The surface covered by this nanobody lay across several strands of a barrel protein and the loops beside them, mixing hydrophobic side chains with a number of arginines. The target was a Cupin 2 conserved barrel domain-containing protein from Gordonia, or possibly one domain of it. Every structure and outcome described here was computed, and none has been tested by experiment.

Target sequence: MTARASNVAEWTEVGGLDAIEDGPRADRPLVKVEAREDGVTVVRIAFTGGQRMPDHQAAQPILIMGQHGRVEVNIAGTAVAVTPGRAVHIAANVRHELSAQDAASVTLLVLNSAEA

Starting nanobody sequence: QVQLQESGGGLVQAGGSLRLSCAASGGTFEDYSMGWFRQAPGKEREFVAASIYPANLMYYADSVRGRFTISRDNAKNTVYLEMNSLKPEDTAVYYCAATKSDDPYALRPDDYAFWGQGTQVTVSS

The two are predicted to dock like this:
């Protein structure tokens, strides 16, 4: 029997994306990689009330999808509310920041381009 | 325990460019958040840029945004700082730093566990 080495699975289930944090986490939300797959890294960002991710950018395009509660995404001075059923796509290298007044969670998909 | 060594500093005229390199050894480089800091004479060490593992989030100080670019090459265990449109106020010792943390805000010197020796950048007017 030849062992299957270094191969990516044909499919992967990703669960727990709507989880929020139960206890205090300093001044910063939880950022956890839930899956790394071909073409996408799946990240859960979970806020307690009053937390924020300060102004930043990603080297790849991203999609931020609401999972629980409300996260405000500020992009070039425009505020977009991300709640369950809503998402925002942000191009590579576009500045943004996230904040939440109450417990909330979003899924961040980091989208690898064909040229990457 | 990762060890870091910066290179690429030097003297450059205002408006010029430099590329700093930071070679990492002794650890699993791709598991680290990497940052660049600088310290001018008589000032505290200040944040310049960071690449935050694993979401590849890039953070820049406002004073360098649009002029400096952080990047990393996991195959070479190296992080870079491409510095363009340099100004005399960019003159400082530049430090590479690393931490094995899932903290997306590793933007302060206290957030980093490992430090390089520093490389001098001097921008003449």
């Amino acid at each position: 029997m030849t062992a299957r080495a270094s191969n990516v699975a044909e499919w992967t289930e990703v669960g727990g994306l709507d989880a929020i944090e139960d206890g205090p986490r300093a001044d910063r939300p939880l950022v956890k990689v839930e899956a790394r797959e071909d073409g996408v890294t799946v990240v859960r960002i979970a806020f307690t009330g009053g937390q924020r991710m300060p102004d930043h950018q990603a080297a790849q395009p991203i999609l931020i999808m609401g999972q629980h509660g409300r996260v405000e995404v500020n992009i070039a001075g425009t505020a977009v509310a991300v709640t369950p059923g809503r998402a925002v796509h942000i191009a590579a290298n576009v500045r943004h920041e996230l904040s939440a007044q109450d417990a909330a969670s979003v899924t961040l998909l980091v989208l690898n381009s064909a040229e990457a | 325990q990762v060890q870091l060594q910066e290179s690429g500093g030097g003297l450059v005229q205002a408006g010029g460019s430099l590329r700093l390199s930071c070679a990492a050894s002794g650890g699993t480089f791709e598991d680290y958040s990497m940052g660049w800091f600088r310290q001018a004479p008589g000032k505290e060490r200040e944040f310049v840029a960071a690449s935050i593992y694993p979401a590849n989030l890039m953070y820049y100080a406002d004073s360098v945004r649009g002029r400096f670019t952080i990047s990393r090459d996991n195959a070479k265990n190296t992080v870079y700082l491409e510095m363009n449109s340099l100004k005399p106020e960019d003159t400082a010792v530049y430090y590479c730093a690393a931490t094995k943390s899932d903290d997306p805000y590793a933007l302060r010197p206290d957030d980093y566990a490992f430090w390089g020796q520093g490389t001098q950048v001097t921008v003449s007017s």

Residues are numbered sequentially along each chain, without an antibody numbering scheme. Substitutions always refer to the binder, and each design was compared with the parent sequence, meaning the best one found up to that point.

In the starting model, the binder's CDR2 lay along the target stretch from Pro54 to Ala59, while CDR3 met target Arg25, Arg28 and Val31. From the framework, binder Arg65 formed a salt bridge with target Asp55.

The first design combined Y53F and Y59A in CDR2 with Y105F in CDR3, and the modelled interaction became weaker. Binder Tyr53 had hydrogen-bonded to target Arg36, and binder Tyr59 had rested against target Pro54, Asp55 and His56. Binder Tyr105 had touched target Arg28 and Pro54 and hydrogen-bonded to the backbone of target Arg52. With the hydroxyls and one ring gone, the binder could not be placed reliably, and no single substitution could be blamed.

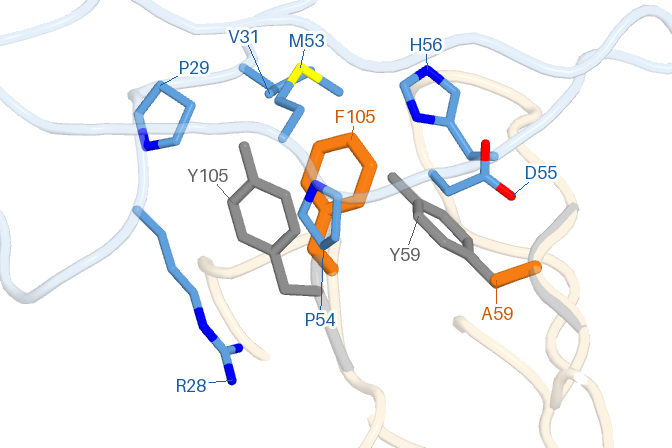
Y105F and Y59A are laid onto the parent's pose near target Arg28, Pro54 and His56, with old side chains in gray, new ones in orange and target residues in blue. Only one of the repeated predictions is pictured each time, with dashes for its possible hydrogen bonds; the text goes by what most predictions agree on, which may be fewer bonds.

A55G, in CDR2, weakened the modelled interaction. The methyl group of binder Ala55 had only grazed target Val43, Leu108 and Val110, yet without it there was no dependable pose. Glycine may have left this hydrophobic patch uncovered, or made the loop too flexible.

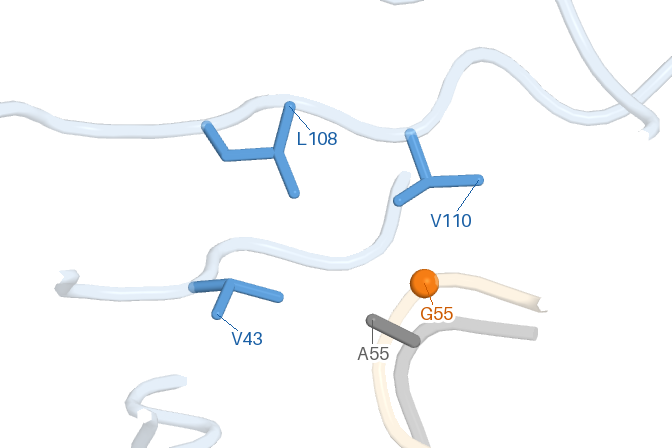
A55G is shown beside target Val43, Leu108 and Val110.

With M58G, also in CDR2, the predicted interaction was weaker. Binder Met58 had paired its backbone with that of target Gln57 and laid its side chain against Gln57 and Ala59. The variant had no well-defined position on the target. Glycine can still make backbone hydrogen bonds, so the likelier costs were lost packing and a looser chain.

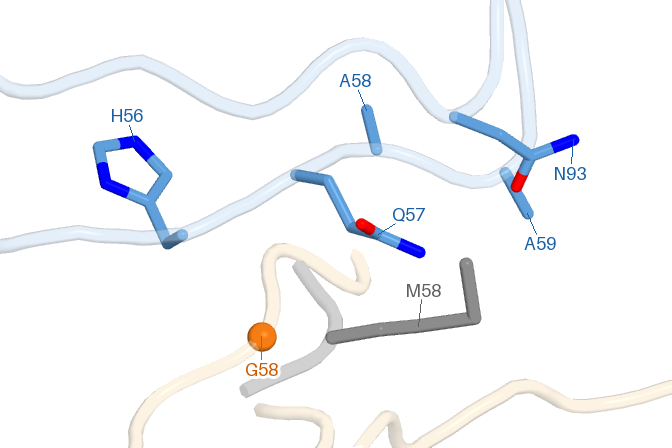
M58G is shown with target Gln57, Ala58 and Ala59.

The next design carried Y53I, Y59T and D103F, which together gave a weaker modelled interaction. They removed the hydrogen-bonding group facing target Arg36, the ring beside target His56, and the CDR3 carboxylate that had formed a salt bridge with target Arg28. No trustworthy pose emerged, and the three effects could not be separated.

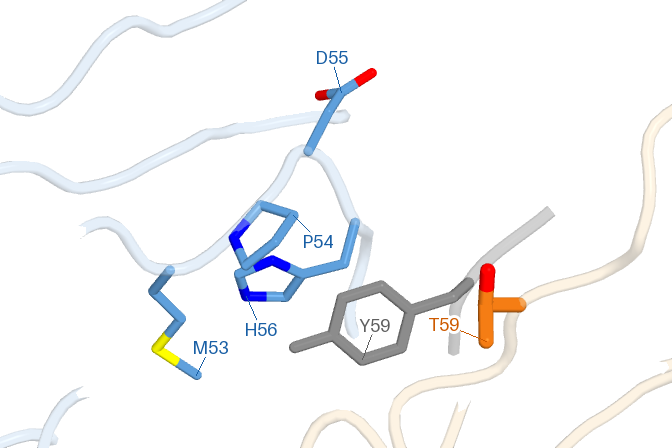
Y59T is shown near target Pro54, Asp55 and His56.

D111L, in CDR3, left the modelled interaction about the same. Neither the aspartate nor the leucine held a steady contact with the target, which probably explained why losing the charge mattered little at this stage. The parent sequence was retained.

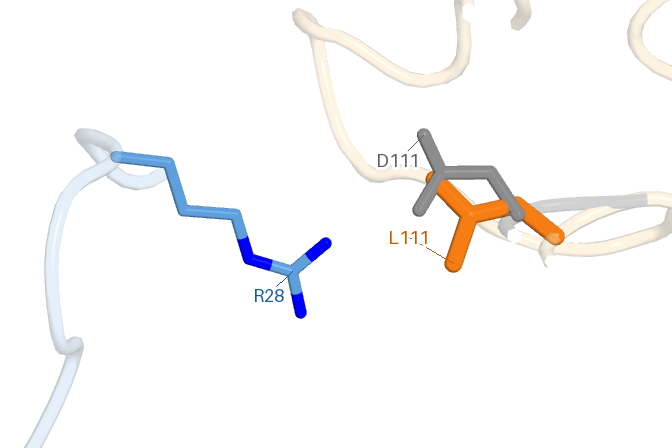
D111L is shown with target Arg28.

P104I, also in CDR3, made no appreciable difference to the predicted interaction. Binder Pro104 had leaned on target Val31, and isoleucine reached target Pro29 and Met53 as well. The wider hydrophobic contact may have been offset by the loss of proline's rigidity, and the substitution was not kept.

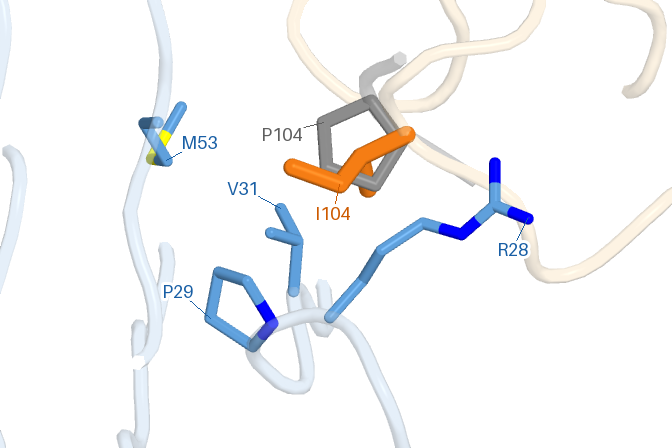
P104I is shown among target Pro29, Val31 and Met53.

The modelled interaction weakened with R108F in CDR3. Binder Arg108 had sat close to target Arg28, so removing one positive charge might have seemed helpful. Instead, the binder lost its reliable placement, a result that the contacts did not explain.

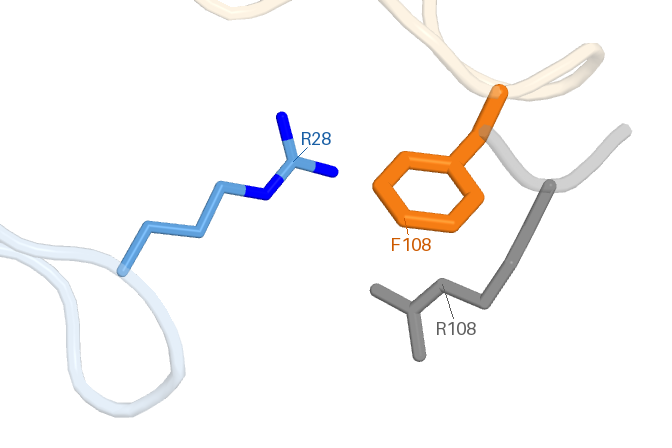
R108F is shown next to target Arg28.

Y59I, made on its own, produced a weaker modelled interaction. Isoleucine is hydrophobic, but it lacks the flat ring and hydroxyl of the tyrosine that had covered target Pro54, Asp55 and His56. No convincing pose was found, suggesting that hydrophobicity alone was not enough here.

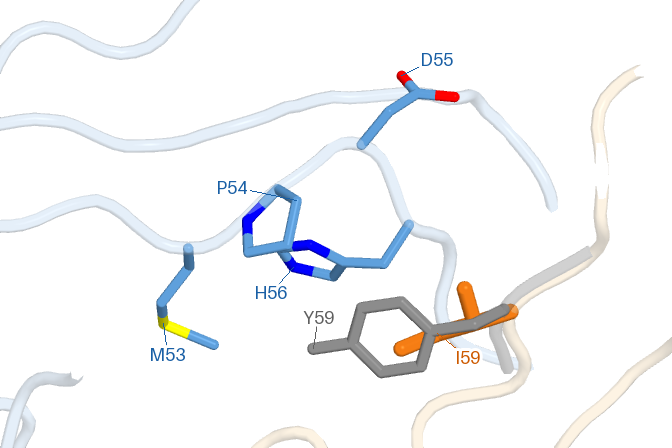
Y59I is laid onto the parent's pose beside target Pro54, Asp55 and His56.

After Y53E, the modelled interaction was essentially unchanged. Tyrosine had hydrogen-bonded to target Arg36, whereas glutamate only brushed it despite the complementary charge. Elsewhere, binder Asp103 gave up its packing against target Arg28 and gained packing and a salt bridge with Arg25. The tyrosine's hydrogen bond appeared dispensable, but the parent sequence stayed as it was.

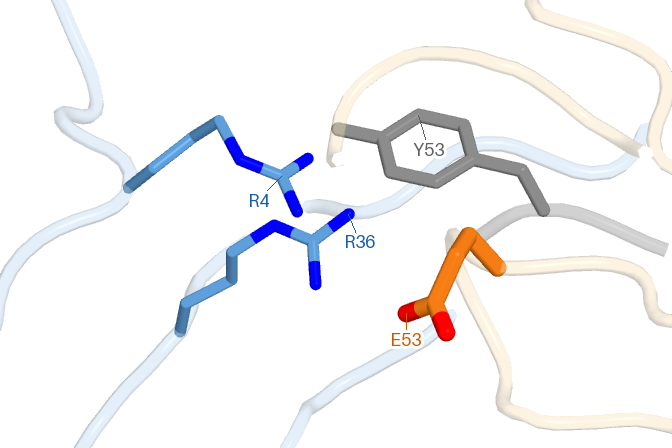
Y53E is shown with target Arg4 and Arg36.

D102Y, in CDR3, had little effect on the predicted interaction. Binder Asp102 had formed a salt bridge with target Arg25, and tyrosine replaced this with a faint touch on target Val31. Salt bridges at a surface compete with water and often contribute little, which may have been the case here. This substitution was also set aside.

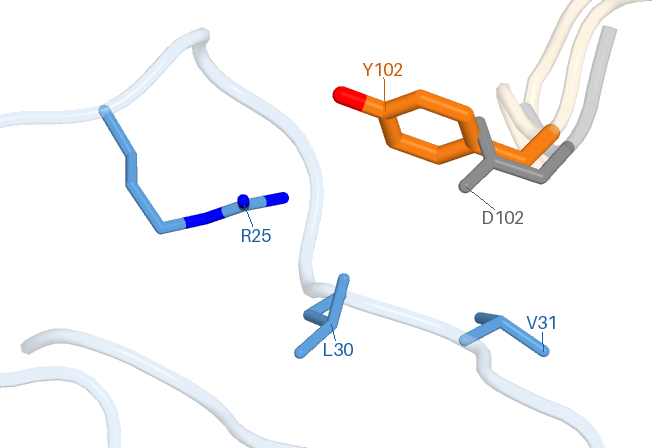
D102Y is shown near target Arg25, Leu30 and Val31.

Y105I made the modelled interaction far stronger. Isoleucine kept the tyrosine's packing against target Arg28 and Pro54, although the hydrogen bonds to target Arg28 and Arg52 were absent from this model. Next door, binder Pro104 gained contact with target Pro29. A smaller, branched side chain may have let CDR3 settle more comfortably, though the contacts alone hardly accounted for so large a gain. This design became the parent sequence.

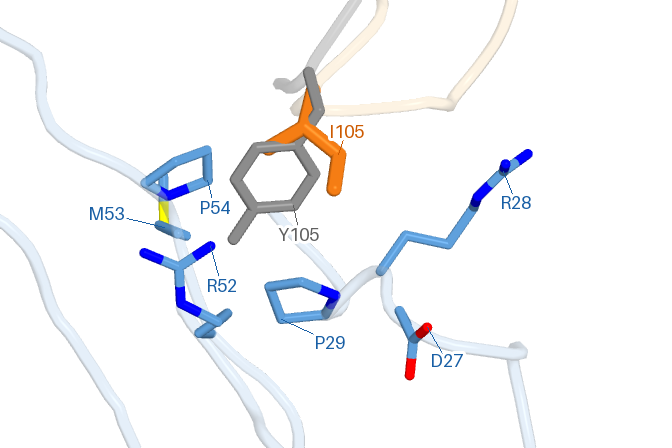
Y105I is shown among target Arg28, Pro29, Arg52 and Pro54.

P54E, in CDR2, left the modelled interaction much weaker. The binder's Pro54 had rested on target Val31 and Val33, while glutamate reached only Val33. In CDR3, binder Asp102 lost its salt bridge to target Arg25, and binder Pro104 lost contact with target Pro29. A charge suits valines poorly, and removing proline may also have disturbed the loop that positioned the binder.

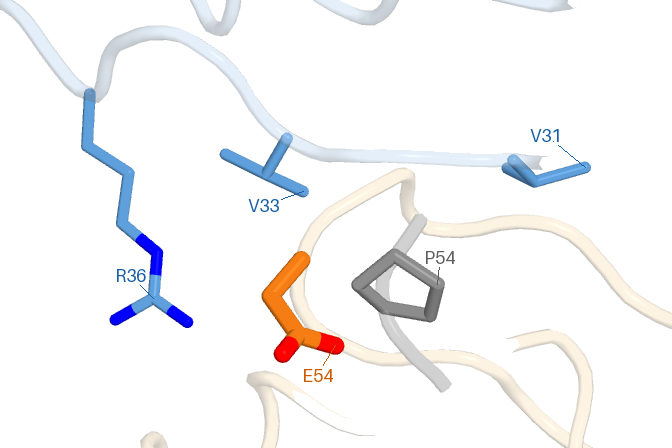
P54E is shown with target Val31, Val33 and Arg36.

With P104Y, the modelled interaction grew stronger. Proline had been touching target Arg28, Pro29 and Val31, whereas tyrosine lay against Arg25 and Arg28. An aromatic ring can pair favorably with arginine's flat, positive end, something the isoleucine tried earlier could not offer.

The neighbors rearranged as well. Binder Asp102 and Asp103 lost their salt bridges, but Asp103 now touched target Leu30 and made a backbone hydrogen bond with target Val31. Binder Tyr59 also gained a hydrogen bond to target His56. P104Y joined Y105I in the parent sequence.

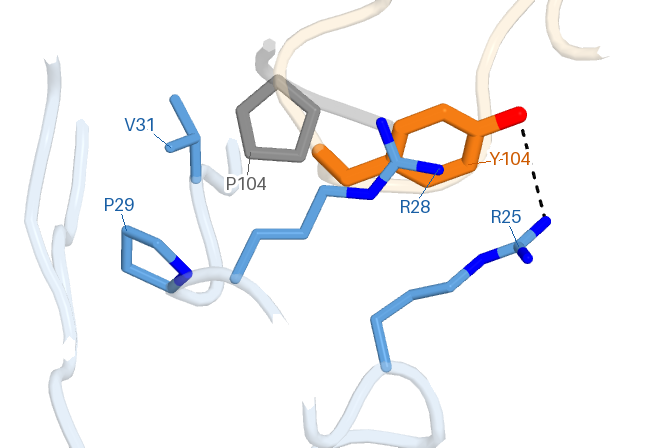
P104Y is shown beside target Arg25, Arg28, Pro29 and Val31.

Y59W gave a weaker predicted interaction. Tryptophan touched target Met53 and His56, but gave up the tyrosine's contacts with target Pro54 and Asp55 and its hydrogen bond to His56. Taken with Y59I, this suggested that the site favored the particular shape of tyrosine, and perhaps its hydroxyl.

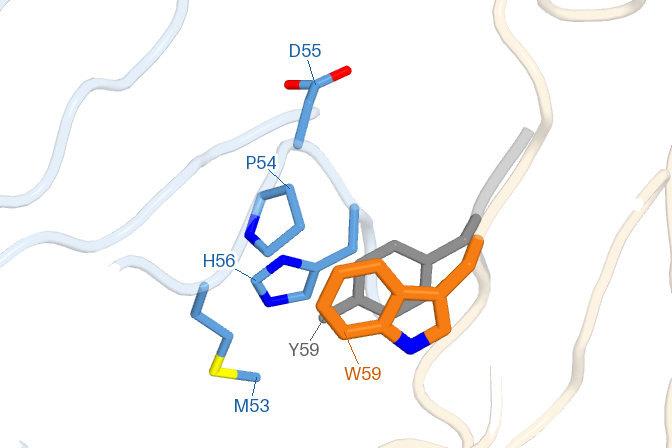
Y59W is shown with target Met53, Pro54, Asp55 and His56.

Three CDR2 substitutions, Y53N, A55V and L57F, together strengthened the modelled interaction. Binder Tyr53 had by then been resting on target Val33, and asparagine made no lasting contact. Binder Val55 packed against target Val43, where alanine had only skimmed Leu108 and Val110. Binder Phe57 kept leucine's contacts with target His56 and Ala58 and extended to Met53 and Leu108. In addition, binder Pro54 gained packing against target Arg36, and binder Arg65 against target Asp55.

Fuller coverage of the hydrophobic strands was a plausible reason, and it agreed with the loss seen for A55G. None of the three substitutions was tested alone, however, so the gain belonged to the set. All three entered the parent sequence.

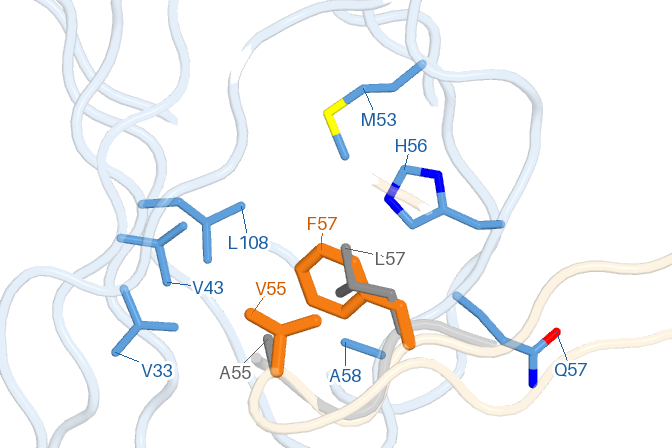
L57F and A55V are shown among target Val43, Met53, His56, Ala58 and Leu108.

D31R in CDR1, combined with Y59F and R108E, made the modelled interaction far weaker. Binder Asp31 had formed a salt bridge with target Arg36, while arginine found no steady partner. Binder Phe59 touched target Met53, Pro54 and His56 but could not keep the hydrogen bond to His56. Binder Arg108 had no stable contact in the parent, and glutamate only grazed target Arg28. A new salt bridge between binder Asp111 and target Arg25 did not compensate. The charge reversal near Arg36 and the missing hydroxyl were both reasonable suspects, but neither was isolated.

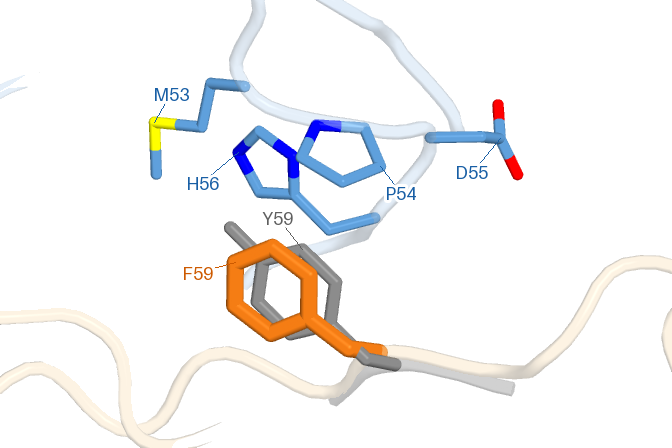
Y59F is shown near target Met53, Pro54 and His56.

P54L weakened the modelled interaction. Proline had packed against target Val33 and Arg36, while leucine kept Val33 and met Arg36 through a backbone hydrogen bond. The salt bridge from binder Asp31 to target Arg36 disappeared, as did the packing of binder Asn56 on target Ala59 and of binder Ile105 on target Met53. Both a charged and a hydrophobic replacement had now disrupted distant contacts, which pointed to a role for proline in holding the shape of CDR2.

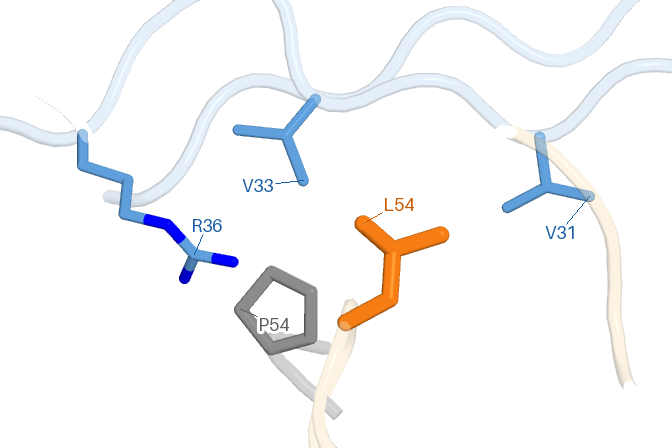
P54L is shown beside target Val31, Val33 and Arg36.

The best design overall carried Y53N, A55V, L57F, P104Y and Y105I. Its modelled interaction was far stronger than that of the starting nanobody, and its interface was predicted with confidence.

Final nanobody sequence: QVQLQESGGGLVQAGGSLRLSCAASGGTFEDYSMGWFRQAPGKEREFVAASINPVNFMYYADSVRGRFTISRDNAKNTVYLEMNSLKPEDTAVYYCAATKSDDYIALRPDDYAFWGQGTQVTVSS

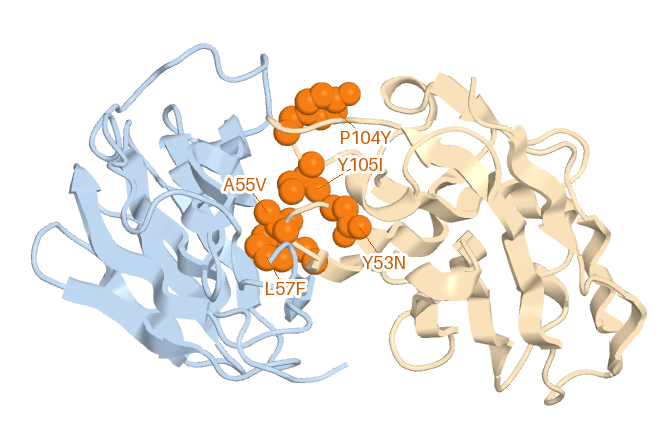
The whole final complex is shown with the target in pale blue, the binder in pale orange and the side chains that differ from the start as orange spheres.

The predictions favored a binder whose CDR2 paired its backbone with target Gln57 and Ala59, here through Met58 and Asn56, while covering the nearby strands with hydrophobic side chains. On the binder, that meant proline at 54 against target Val33 and Arg36, and tyrosine at 59 to pack against and hydrogen-bond with target His56. Valine at 55 and phenylalanine at 57, supported only as a set with asparagine at 53, covered target Val43, Met53 and Leu108.

In CDR3, the predictions favored an aromatic ring at 104 against target Arg25 and Arg28, and a compact hydrophobic residue at 105, which finally rested on target Val31 and Met53. Binder Asp31, Asp103 and Asp111 met target Arg36, Arg25 and Arg28 respectively, and binder Arg65 met target Asp55, although no design established the worth of these final salt bridges individually. The changes to avoid, according to the predictions, were glycine at binder position 55 or 58, replacement of binder Pro54 or Tyr59, and phenylalanine at binder position 108.